# Designing a minibinder against DinB

The target is the bacterial damage-inducible protein DinB.

Target sequence: MFTSIDDFAVSWKQECGQTQRIFNTLTDASLAQEVSPQDRTLGRIAWHLVTVIQEMVSRTGLKLEEPEPSEPIPATAKEIADQYAKTTNALLEAVQSQWTDQTLLEVKDMYGQSWPNGLTLELLISHQTHHRGQMTVLMRQAGLVVPGVYGPAREEWKTFMNMEAPAL

Starting binder: HKLTLKEKREILKELLKEFKKVVNEDEAYNLSDYIENIDKANMDDLKNIYYLVKYYKDDLSEEFYDALKEILGQIGKDVQIAIMKKR

All structures and outcomes here come from computation, not from experiment.

## 1. Y29E and Y55A

Problem: The starting binder is the first template. Are Y29E and Y55A predicted to hurt binding?

Solution: Yes, severely, so the template stays. Binder Tyr55 rests against target Asn24, while binder Tyr29 grazes target Glu93. The mutant cannot be placed reliably; lost packing or repulsion between glutamates could be responsible.

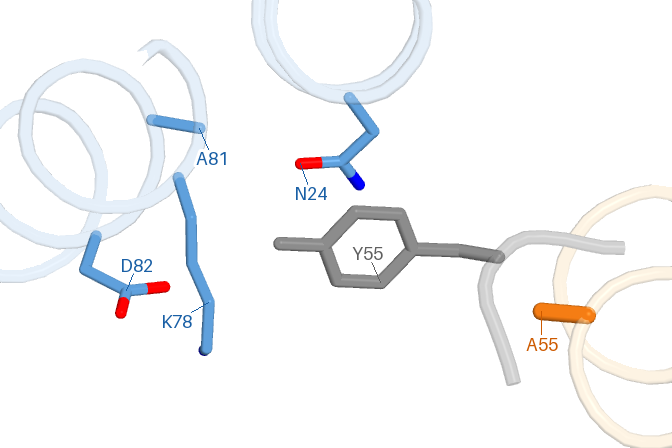
Y55A, with the old side chain gray, the new one orange, and target Asn24, Lys78, Ala81 and Asp82 blue. Only one of the repeated predictions is pictured each time, with dashes for its possible hydrogen bonds; the text follows the consensus of the predictions, so the two can differ.

## 2. E27Y and Y29K

Problem: Rate E27Y with Y29K as positive, negative or null for predicted affinity.

Solution: Strongly positive; this becomes the template. On binder helix 2, Glu27 has no stable contact, whereas Tyr27 packs against target Gln20 and Ala85 and hydrogen-bonds to Gln20, Asn24, Asp82 and the Ala81 backbone. Binder Lys29 turns a glancing contact with target Glu93 into a salt bridge. Both swaps plausibly contribute.

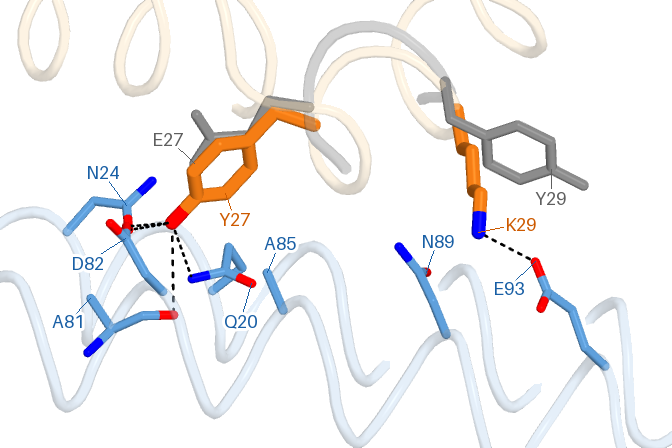
E27Y and Y29K with target Gln20, Asn24, Asp82, Ala85 and Glu93.

## 3. L46R and Y55F

Problem: Should L46R with Y55F be prioritized?

Solution: No, predicted binding falls sharply, and the template stands. Binder Tyr55 hydrogen-bonds to target Asp82 and the Lys78 backbone, which phenylalanine's ring cannot do. Binder Leu46 only skims target Phe160. The missing hydroxyl is a reasonable suspect, but the swaps come together and the mutant has no dependable modelled position.

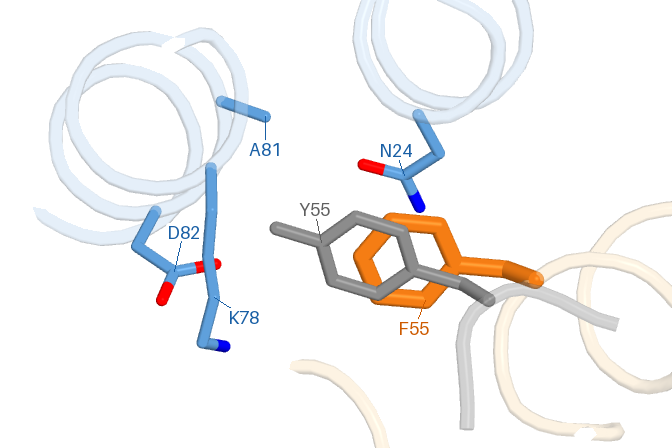
Y55F overlaid on the template's pose, with target Asn24, Lys78 and Asp82.

## 4. D26F

Problem: True or false: D26F weakens predicted binding.

Solution: False; it barely shifts, and Asp26 stays. Either binder residue lies against target Ala85 and Lys86 and bonds through its backbone to Asn89, which may explain the tolerance. A new hydrogen bond from binder Asn24 to target Asp82 brings no evident gain.

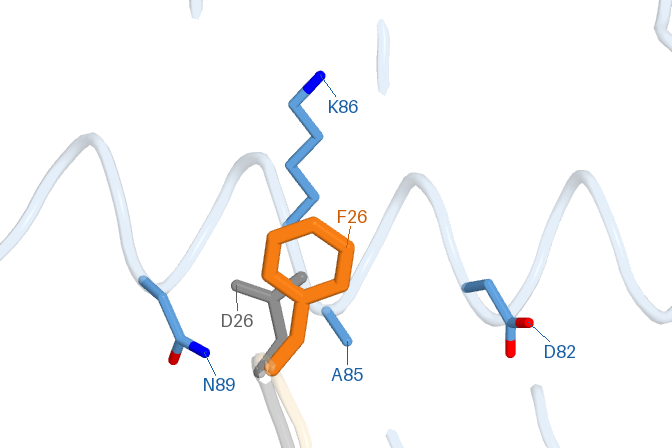
D26F with target Ala85, Lys86 and Asn89.

## 5. N48S

Problem: Does N48S strengthen or weaken the modelled complex?

Solution: It weakens it greatly and is dropped. Binder Asn48, on helix 3, sits against target Gly17 and hydrogen-bonds to Arg21. Serine may be too short to do both, though the mutant's placement is too uncertain to show this.

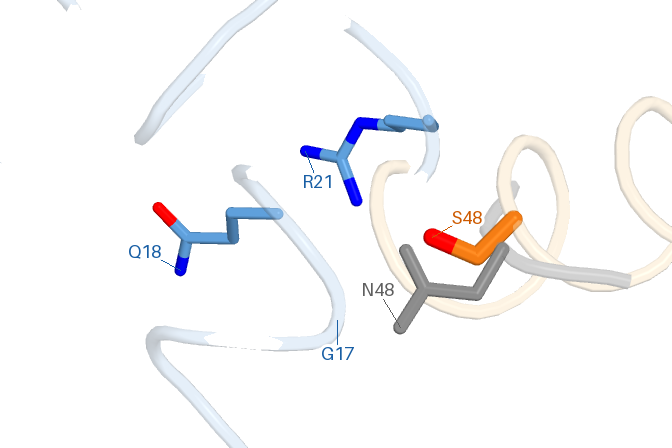
N48S overlaid on the template's pose, with target Gly17, Gln18 and Arg21.

## 6. N30D

Problem: Is N30D expected to hurt binding?

Solution: No, it is essentially neutral, and the template is kept. Both amide and acid merely brush target Asn89, so the added charge probably has little to act on.

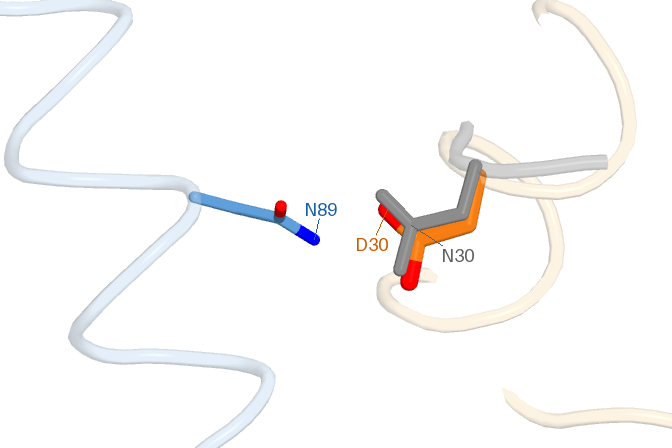
N30D with target Asn89.

## 7. Y51F

Problem: Is Y51F positive, negative or null for computed affinity?

Solution: Strongly negative, so binder Tyr51 stays. Its ring packs against target Arg21, Pro147 and Glu156, and it hydrogen-bonds to Glu156. Removing only the hydroxyl leaves no trustworthy model of the complex, suggesting that this bond is an anchor.

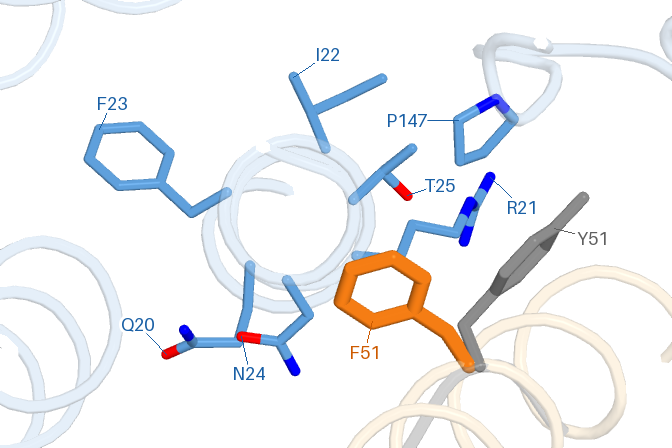
Y51F overlaid on the template's pose, with target Arg21, Asn24 and Pro147.

## 8. K47L

Problem: Does K47L deserve priority?

Solution: Yes, predicted binding rises, and this becomes the template. Binder Lys47 forms a salt bridge with target Glu156 and a hydrogen bond to the Gly151 backbone, but lies near positively charged Arg21. Leucine gives up both bonds while still packing against target Arg21, Glu156 and Phe160. Relief of repulsion probably outweighs the loss. Nearby, binder Met43 moves from target Phe160 to Pro152, and the backbone of binder Asp44 gains a hydrogen bond to target Arg21.

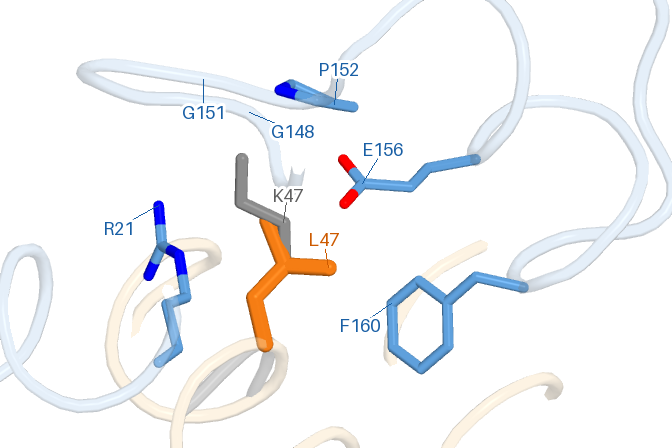
K47L with target Arg21, Gly151, Glu156 and Phe160.

## 9. Y27G and D33I

Problem: True or false: Y27G with D33I makes a weaker predicted binder.

Solution: True, much weaker; neither swap is kept. Glycine loses binder Tyr27's contacts with target Gln20, Ala81, Asp82 and Ala85, and isoleucine loses binder Asp33's salt bridge to target Lys13. Either loss could matter.

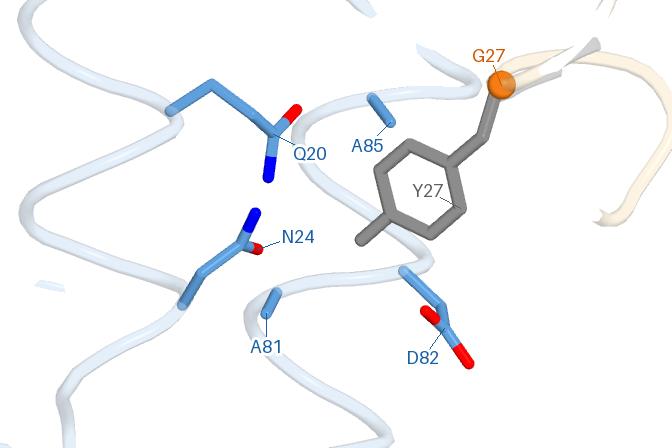
Y27G with target Gln20, Ala81, Asp82 and Ala85.

## 10. D26L and Y27F

Problem: Do D26L and Y27F strengthen or weaken the modelled complex?

Solution: They weaken it greatly, so the template holds. Binder Phe27 still meets target Gln20 and Ala85 but lacks tyrosine's hydrogen bonds. Binder Leu26 keeps target Lys86 while losing Ala85 and Asn89. Since position 26 tolerates phenylalanine, the lost hydroxyl seems the likelier cause, though it is not isolated.

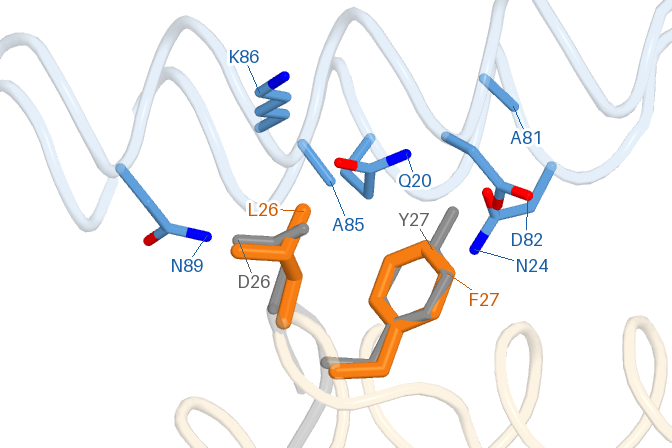
D26L and Y27F with target Gln20, Asp82, Ala85, Lys86 and Asn89.

## 11. L46F and K77L

Problem: Does predicted binding suffer with L46F and K77L?

Solution: No, it is about the same, and the template stays. Binder position 46 still grazes target Phe160, and binder Leu77 lies against target Met163 as lysine does. Binder Met43 and Met84 lose touch with target Pro152 and Trp157, respectively, at no clear net cost.

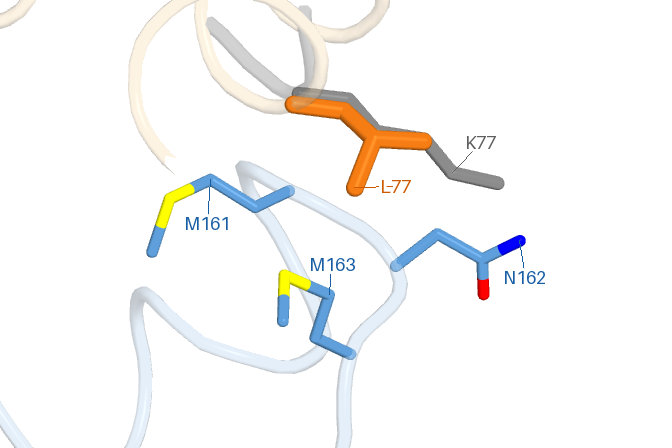
K77L with target Met161, Asn162 and Met163.

## 12. Y27D and Y55R

Problem: Rate Y27D with Y55R for predicted affinity.

Solution: Strongly negative; both are discarded. Binder Asp27 holds none of tyrosine's contacts. Binder Arg55 forms a salt bridge with target Asp82, but approaches like-charged Lys78 and gives up the ring's packing against Asn24, Ala81 and Asp82. The bridge apparently cannot replace what the tyrosines supply.

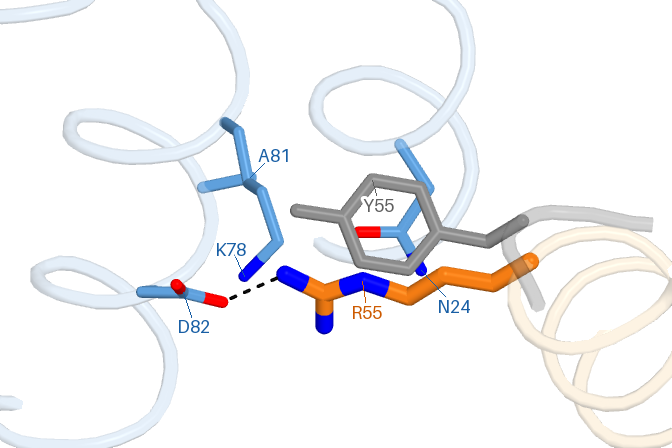
Y55R with target Asn24, Lys78, Ala81 and Asp82.

## 13. V22Y and Q80M

Problem: Should V22Y with Q80M be prioritized?

Solution: Yes, predicted binding improves, and both enter the template. On binder helix 4, Met80 keeps glutamine's contacts with target Trp157, Met161 and Met163 and adds Pro152. A flexible, nonpolar side chain should suit this greasy patch. Binder Leu47 also reaches target Pro152, and binder Asp44 bonds to the target's Gly151 backbone, while binder Tyr55 loses its bond to target Lys78. Binder position 22 has no lasting contact either way, making Met80 the likelier, but unproven, contributor.

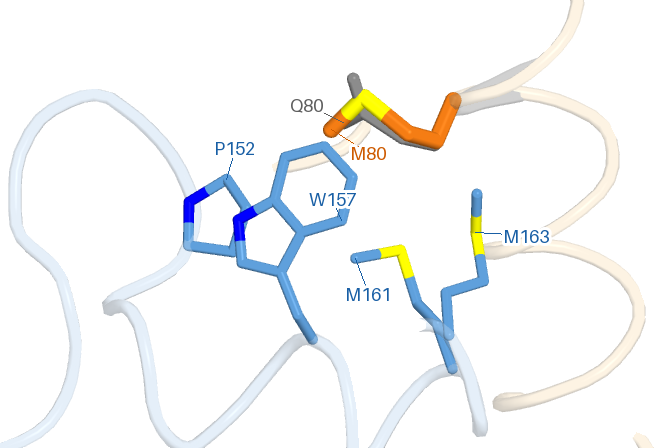
Q80M with target Pro152, Trp157, Met161 and Met163.

## 14. N30M and Y55E

Problem: True or false: N30M with Y55E weakens computed binding.

Solution: True, by a wide margin, so the template remains. Binder Met30 gains packing against target Gln20, but binder Glu55 scarcely reaches target Asn24 and loses tyrosine's hydrogen bond to Asp82. An acid is probably a poor neighbor for that aspartate, although either swap may contribute.

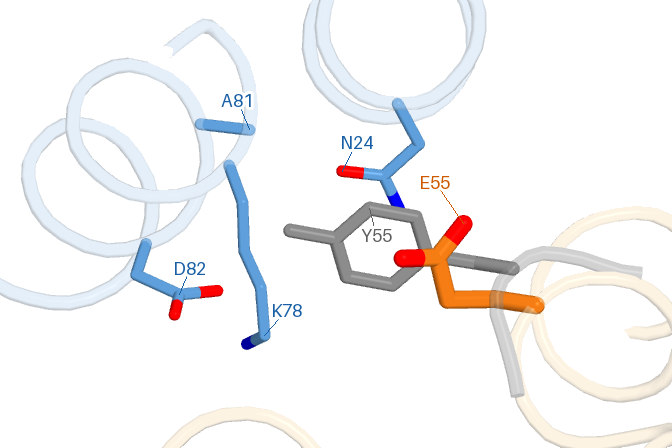
Y55E with target Asn24, Lys78 and Asp82.

## 15. L72V

Problem: Does L72V strengthen or weaken the modelled complex?

Solution: Neither, and Leu72 stays. Both binder side chains contact target Phe160, so the smaller hydrophobic residue appears sufficient here on helix 4.

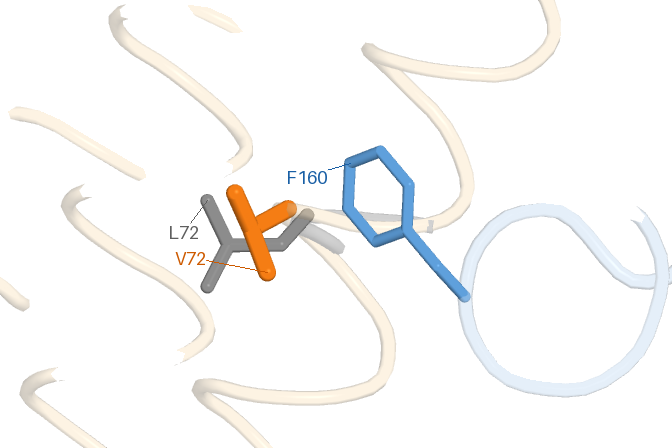
L72V with target Phe160.

## 16. K69I

Problem: Is K69I predicted to harm binding?

Solution: No, it makes little difference and is not kept. Binder Lys69's faint contact with target Thr159 disappears, as does binder Leu72's with target Phe160, suggesting that both are peripheral.

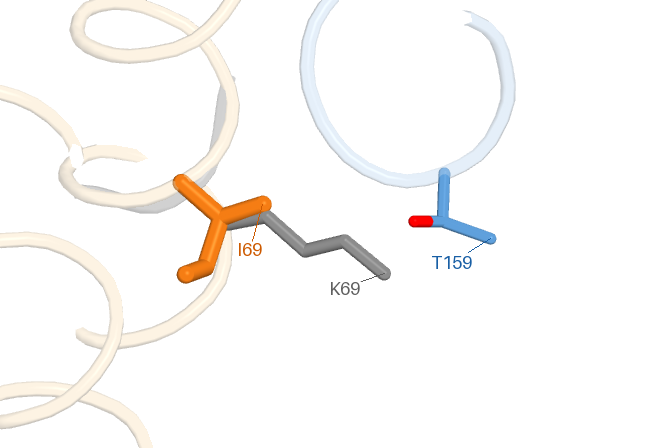
K69I with target Thr159.

## The best design and what DinB wants

Mutant 13 is the best overall, carrying V22Y, E27Y, Y29K, K47L and Q80M. It is predicted to bind far better than the start, with a confidently modelled interface.

Final binder: HKLTLKEKREILKELLKEFKKYVNEDYAKNLSDYIENIDKANMDDLLNIYYLVKYYKDDLSEEFYDALKEILGQIGKDVMIAIMKKR

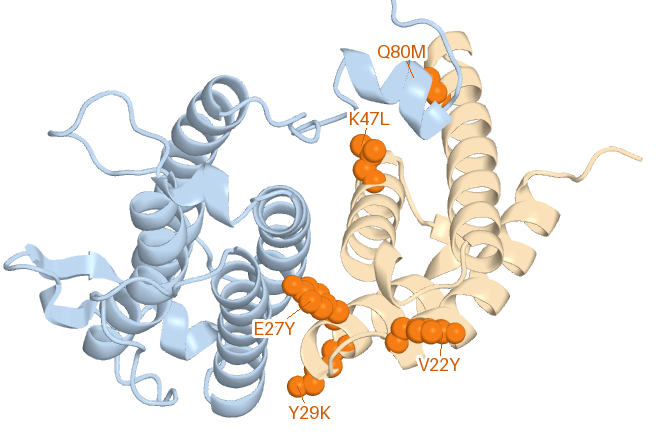
The final complex, with the target pale blue, the binder pale orange and side chains changed from the start as orange spheres.

The predictions favor tyrosines at binder positions 27, 51 and 55, combining ring packing with hydrogen bonds to target Asp82 or Glu156. The evidence is cleanest for Tyr51, the only one swapped alone. Around target Arg21, they favor binder Asn48 as a hydrogen-bond partner and uncharged Leu47.

The favored design also sets nonpolar binder Met80 against target Pro152, Trp157, Met161 and Met163, and pairs binder Lys29, Asp33 and Asp44 with target Glu93, Lys13 and Arg21, respectively. Binder positions 26, 30, 46, 69, 72 and 77 each tolerate a swap without gain. The predictions argue against stripping the three tyrosines of their rings or hydroxyls, shortening Asn48, or placing a positive charge at binder position 47 beside target Arg21.